Interviewer: The target is the zebrafish UPF0538 protein C2orf76 homolog: MMCDRAVLTVRLVRSFEHRNFKPLVFKDVNLDQTVDEFISFVKQDISVRAGLPPPFRKFDYDTLKIIHQAHGAKTNELVMSLEDDEKLILREGCRLRACGVANETELAFFKMTDYIKFKADPHSEW

The starting antibody Fv has heavy (HC) and light (LC) chains, each numbered sequentially: VH: QVQLVQSGAEVKKPGASVKVSCKASGYSFTKFFIHWVRQAPGQGLEWMGYIYAGSDFGKYNEKFKGKATMTSDTSASTAYMELSSLRSDDTAVYYCARFGETRFYFAYWGQGTTVTVSS VL: DIVMTQSPSTLSASVGDRVTITCKASQSIDDELAWYQQKPGKAPKLLISDADKLESGVPSRFSGSGSGTEFTLTISSLQPDDFATYFCQQKYDAPLTFGQGTKLEIK

Predicted structure:
Amino acid sequence: MMCDRAVLTVRLVRSFEHRNFKPLVFKDVNLDQTVDEFISFVKQDISVRAGLPPPFRKFDYDTLKIIHQAHGAKTNELVMSLEDDEKLILREGCRLRACGVANETELAFFKMTDYIKFKADPHSEW
Amino acid sequence: QVQLVQSGAEVKKPGASVKVSCKASGYSFTKFFIHWVRQAPGQGLEWMGYIYAGSDFGKYNEKFKGKATMTSDTSASTAYMELSSLRSDDTAVYYCARFGETRFYFAYWGQGTTVTVSS
Amino acid sequence: DIVMTQSPSTLSASVGDRVTITCKASQSIDDELAWYQQKPGKAPKLLISDADKLESGVPSRFSGSGSGTEFTLTISSLQPDDFATYFCQQKYDAPLTFGQGTKLEIK
Repeated sequence: MMCDRAVLTVRLVRSFEHRNFKPLVFKDVNLDQTVDEFISFVKQDISVRAGLPPPFRKFDYDTLKIIHQAHGAKTNELVMSLEDDEKLILREGCRLRACGVANETELAFFKMTDYIKFKADPHSEW
Repeated sequence: QVQLVQSGAEVKKPGASVKVSCKASGYSFTKFFIHWVRQAPGQGLEWMGYIYAGSDFGKYNEKFKGKATMTSDTSASTAYMELSSLRSDDTAVYYCARFGETRFYFAYWGQGTTVTVSS
Repeated sequence: DIVMTQSPSTLSASVGDRVTITCKASQSIDDELAWYQQKPGKAPKLLISDADKLESGVPSRFSGSGSGTEFTLTISSLQPDDFATYFCQQKYDAPLTFGQGTKLEIK
């Protein structure tokens, strides 16, 4: 049965303020794995992924959040909402499917402390 | 605490196949890739690829595509590497290895499995 | 593929000596390099990660340095337990590649 596998996009965010990010596509993702397992998978994958600049591989990402396109946003301006963290941040110990992850979901992967700092004083739109 | 215990030495004839096992313990088997590294007699180390435990997702060094097949069995916490159509130049020690938790280098290794291919 | 070249291939030294082993990458790999020790019949043991980070349980006489294309492993005062083969390994780009090894022998 193939229905448990998904294609996900993970946006590696090094800086919210400077919009320093890179999207990566992951195929054949098992949605019944836990958030912890998927975080570990992404970190190991990017550590050996060809063509990914080292600053993006070595950054200490710790948090995944589902990205929704902001109302009125253009294709290249897909913006992660700064709202609904309780619904959209993936909880440790939760399974991806149970956290609302589905085929073609886009996730932001970032350091929570950077996110909190940015939310307190946002200088540019995400 | 983390241990990788491999199957025993194998002697094979050319044209045969061999399946090496790597039983993991001391960690959540589905959180880490199992890599395979070979060392031919008197030679250096060659990275062969990895399998993501808990799924059949993996990546292969191009050199070993078609020669090696990496699989896993989550219920047994065991990774497998099968070599097909064996030739004498497949004679080597084959290691399984796992990355460390903080910096992703090979912190944990199996004891190695010697595969000897001779006529 | 990124080629890792070690020198020397063999090094003879005495207990108490300071020894240095070098590893050269065919392109810049920033600091994404590890050093391993391997004794006959045993699996490699990780000593140094990210060029200069000493792994837990590894004696402080081991140190690493370098970035870009040239890297060194230094043993400040050689002990009997240190006679082994040493490998560098890059993690900058797949396929992961190792140097050919440096055998450290007792003089």

Designer: All structures and binding effects here are computed predictions, untested by experiment.

Interviewer: What does leucine in place of HC Lys31 do?

Designer: Predicted binding is slightly improved, and this mutant becomes the reference. The backbone still hydrogen-bonds to target Ser40 and Gln44, while packing shifts from target Glu37 and Ser40 to Asp36 and Glu37. Leucine may fit this helix surface a little better, despite its acidity.

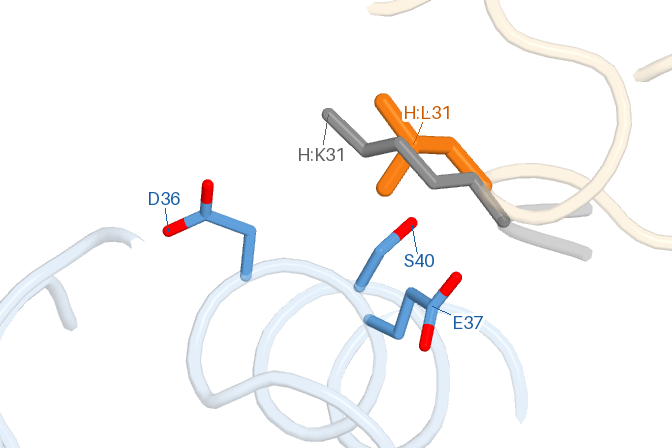
Leucine (orange) in place of HC Lys31 (gray), with target Asp36, Glu37 and Ser40 (blue). Only one of the repeated predictions is pictured each time, with dashes for its possible hydrogen bonds; the description keeps to bonds found in a majority of the models.

Interviewer: And lysine in place of LC Asp30?

Designer: Predicted binding is unchanged, so the reference stays. Either residue rests against target Pro54, suggesting that charge matters little here.

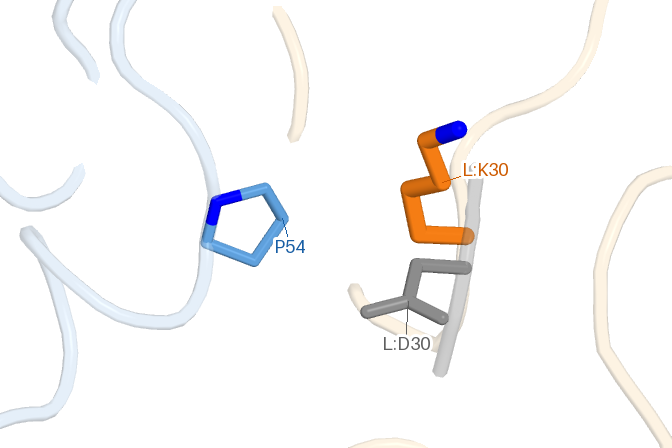
Lysine in place of LC Asp30, with target Pro54.

Interviewer: What about histidine in place of HC Thr30?

Designer: That reduces predicted binding. Histidine still touches target Glu37 but loses threonine's hydrogen bond to it, which probably explains the cost.

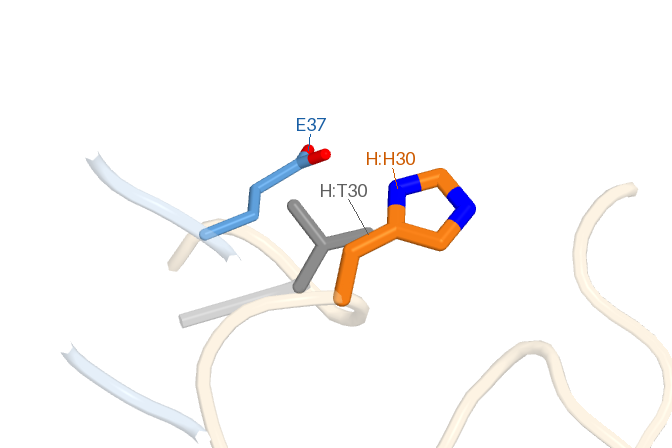
Histidine in place of HC Thr30, with target Glu37.

Interviewer: Suppose the LC has isoleucine in place of Glu32, aspartate in place of Tyr92 and tryptophan in place of Asp93?

Designer: Together they leave predicted binding unchanged. The salt bridge to target Arg57 moves from LC position 32 to 92, possibly an even trade. Isoleucine meets target Pro54, and tryptophan covers target Ala50 and Gly51.

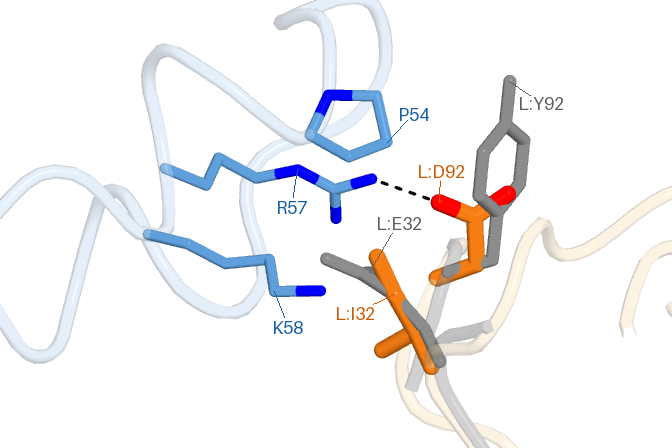
Aspartate and isoleucine in place of LC Tyr92 and Glu32, with target Pro54, Arg57 and Lys58.

Interviewer: How does threonine in place of HC Phe32 fare?

Designer: Predicted binding is greatly reduced. Phenylalanine lies against target Gln44, and a small polar residue may support this loop poorly. The mutant cannot be placed reliably on the target, however, so its contacts are unknown.

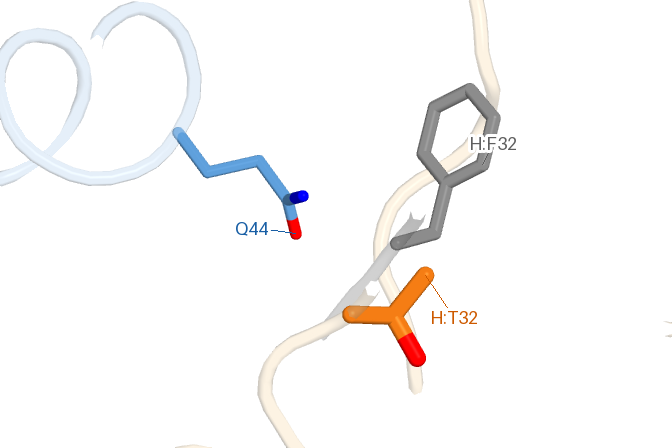
Threonine in place of HC Phe32, with target Gln44.

Interviewer: And tyrosine in place of LC Asp30?

Designer: This improves predicted binding and gives a new reference. The partner is still target Pro54, whose ring plausibly suits an aromatic face better than aspartate or lysine. Salt bridges also appear from HC Lys59 to target Asp45 and from LC Asp50 to target Lys58.

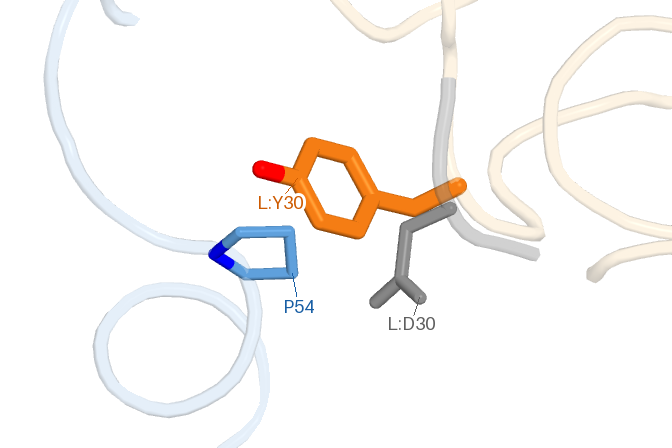
Tyrosine in place of LC Asp30, with target Pro54.

Interviewer: What about proline in place of HC Phe104, phenylalanine in place of LC Glu32 and threonine in place of LC Lys53?

Designer: Predicted binding stays level. Proline keeps contact with target Ser47 but gives up Lys43 and Gln44. The new phenylalanine trades a salt bridge to target Arg57 for packing along Pro54, Arg57 and Lys58, so gains may offset losses. LC position 53 has no stable contact either way.

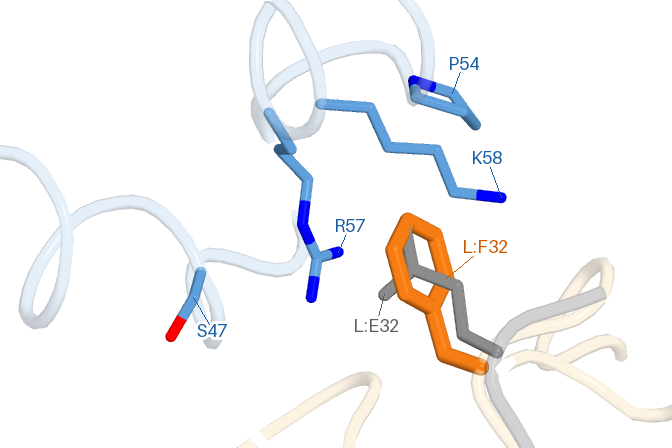
Phenylalanine in place of LC Glu32, with target Ser47, Pro54, Arg57 and Lys58.

Interviewer: Take the HC with histidines in place of Thr30 and Leu31, and threonine in place of Tyr52.

Designer: Predicted binding is reduced. HC position 30 loses its hydrogen bond to target Glu37, and HC position 52 loses those to target Gln33 and the Glu37 backbone. HC His31 keeps the backbone bonds. Histidine at HC position 30 is unfavorable alone, so the others need not be to blame.

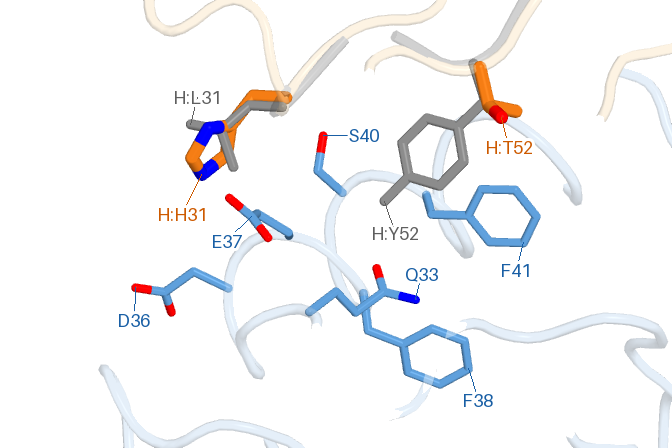
Histidine and threonine in place of HC Leu31 and Tyr52, with target Gln33, Glu37, Ser40 and Phe41.

Interviewer: What happens with tryptophan in place of HC Tyr52?

Designer: There is no real change in predicted binding. Tyrosine's hydrogen bonds go, but the larger ring lies against target Gln33, Glu37 and Phe41, which may compensate.

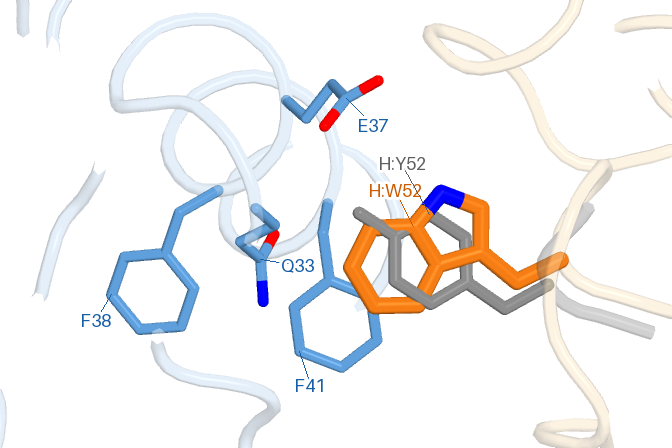
Tryptophan in place of HC Tyr52, with target Gln33, Glu37, Phe38 and Phe41.

Interviewer: And asparagine in place of LC Leu96?

Designer: Predicted binding holds steady. Leucine sits against target Val48, whereas asparagine only grazes it, so this hydrophobic contact seems dispensable.

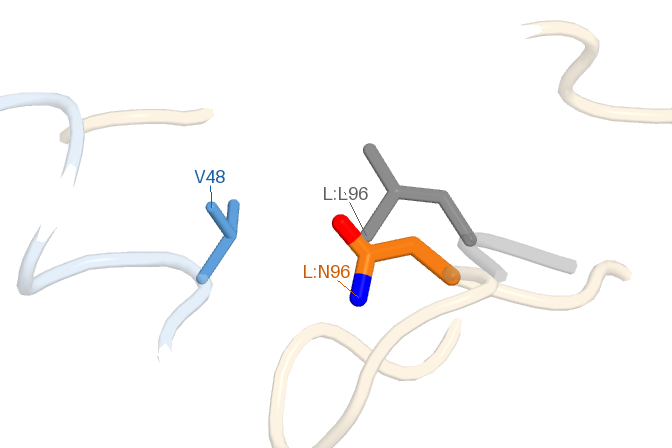
Asparagine in place of LC Leu96, with target Val48.

Interviewer: How about the HC with phenylalanine in place of Tyr52, alanine in place of Gly54 and tyrosine in place of Phe104?

Designer: Predicted binding is improved, and all three mutations enter the reference. Where glycine has no lasting contact, alanine touches target Glu37 and its backbone hydrogen-bonds to target Asn30. HC Phe52 sheds tyrosine's hydrogen bonds but lies against target Glu37 and Phe41, while HC Tyr104 retains target Lys43, Gln44 and Ser47. Alanine's contacts may help, but no mutation can be credited separately.

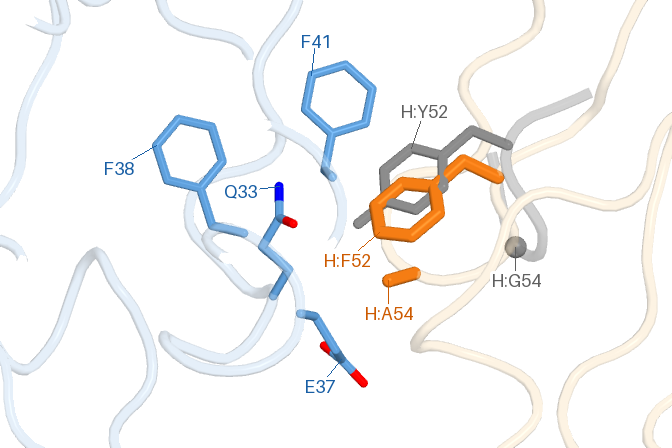
Phenylalanine and alanine in place of HC Tyr52 and Gly54, with target Gln33, Glu37, Phe38 and Phe41.

Interviewer: What does aspartate in place of LC Tyr92 do alone?

Designer: It leaves predicted binding unchanged. A salt bridge replaces ring packing on target Arg57, and the backbone hydrogen bond persists. LC Lys91 loses its bond to the target Ser47 backbone, perhaps offsetting any gain.

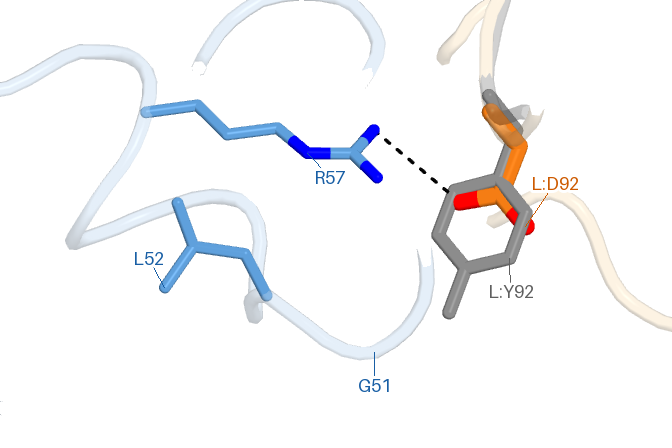
Aspartate in place of LC Tyr92, with target Gly51, Leu52 and Arg57.

Interviewer: Suppose the HC takes lysine in place of Leu31, tryptophan in place of Phe32 and leucine in place of Phe33?

Designer: Predicted binding is about the same. Lysine gives up packing on target Asp36 and Ser40, and leucine no longer reaches target Asp45. Tryptophan still meets target Gln44, though, and the backbone bonds to target Ser40 and Gln44 survive, which may be enough.

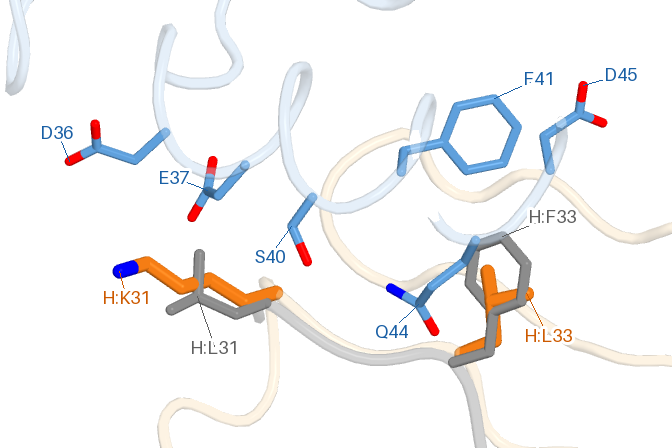
Lysine and leucine in place of HC Leu31 and Phe33, with target Glu37, Ser40, Phe41 and Gln44.

Interviewer: And asparagine in place of HC Ala54, with glutamates in place of LC Asp31 and Tyr92?

Designer: This mutant has reduced predicted binding. Asparagine adds a hydrogen bond to target Glu37, LC Glu31 keeps the salt bridge to target Lys58, and LC Glu92 forms one with target Arg57. Elsewhere, HC Phe33 and Phe52 lose some packing. The contacts don't clearly explain the decline.

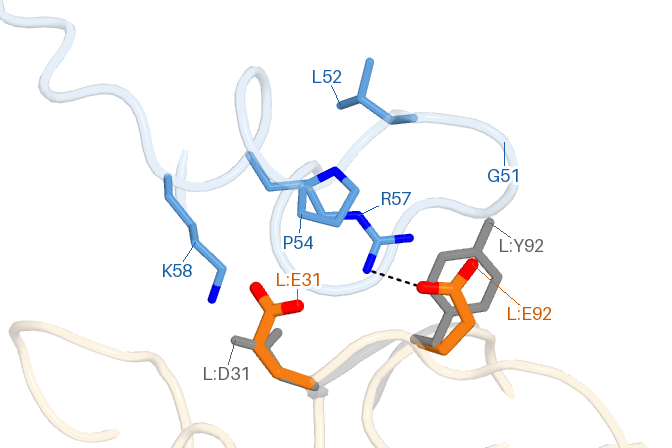
Glutamates in place of LC Tyr92 and Asp31, with target Pro54, Arg57 and Lys58.

Interviewer: What about threonine in place of HC Arg103, phenylalanine in place of LC Glu32 and aspartate in place of LC Tyr92?

Designer: Predicted binding is unchanged. Phenylalanine swaps salt bridges to target Arg57 and Lys58 for packing on both and on Pro54, while aspartate supplies a possibly compensating bridge to Arg57. Neither residue at HC position 103 engages the target consistently.

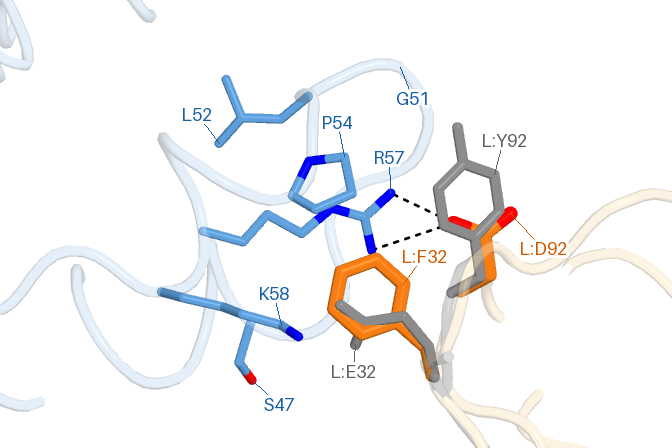
Aspartate and phenylalanine in place of LC Tyr92 and Glu32, with target Pro54, Arg57 and Lys58.

Interviewer: And isoleucines in place of HC Phe32 and Phe33, with glycine in place of LC Tyr92?

Designer: These leave predicted binding much as it is. HC Ile33 and LC Gly92 keep their backbone bonds to target Gln44 and Arg57, respectively, and HC Tyr50 gains contacts with target Phe41 and Asp45. HC Ile32 hardly reaches target Gln44, so threonine's penalty there may reflect polarity more than lost contact, though the accompanying mutations leave that uncertain.

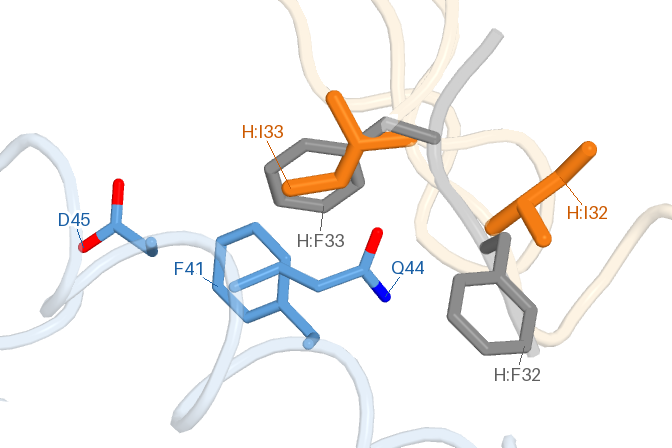
Isoleucines in place of HC Phe33 and Phe32, with target Phe41, Gln44 and Asp45.

Interviewer: Which design comes out best overall?

Designer: The reference carrying HC Leu31, Phe52, Ala54 and Tyr104, plus LC Tyr30. Its predicted binding is greatly improved over the start, and its interface is modeled with confidence: VH: QVQLVQSGAEVKKPGASVKVSCKASGYSFTLFFIHWVRQAPGQGLEWMGYIFAASDFGKYNEKFKGKATMTSDTSASTAYMELSSLRSDDTAVYYCARFGETRYYFAYWGQGTTVTVSS VL: DIVMTQSPSTLSASVGDRVTITCKASQSIYDELAWYQQKPGKAPKLLISDADKLESGVPSRFSGSGSGTEFTLTISSLQPDDFATYFCQQKYDAPLTFGQGTKLEIK

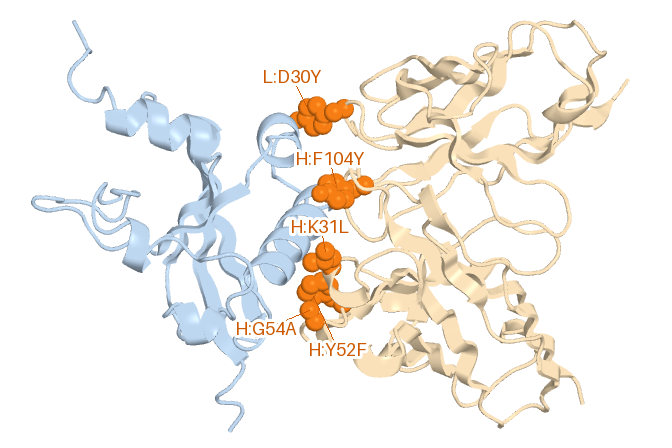
The final complex, with the target pale blue, the binder pale orange and the side chains that differ from the start as orange spheres.

Interviewer: What does this target want from a binder?

Designer: The predictions favor largely hydrophobic packing along the target helix from Asp36 to Val48, with backbone hydrogen bonds from HC positions 31 and 33. On the HC, they favor threonine at 30 for its bond to target Glu37, leucine slightly at 31, and hydrophobic side chains, not necessarily aromatic, at 32 and 33. HC Phe52, Ala54 and Tyr104 are favored as a set.

On the LC, they favor tyrosine at 30 against target Pro54. Acidic residues at LC 31, 32 and 50 complement the target's Arg57 and Lys58 patch, although another salt bridge from LC 92 brings no predicted gain.

They argue against threonine at HC 32, histidine at HC 30, and combining asparagine at HC 54 with glutamates at LC 31 and 92.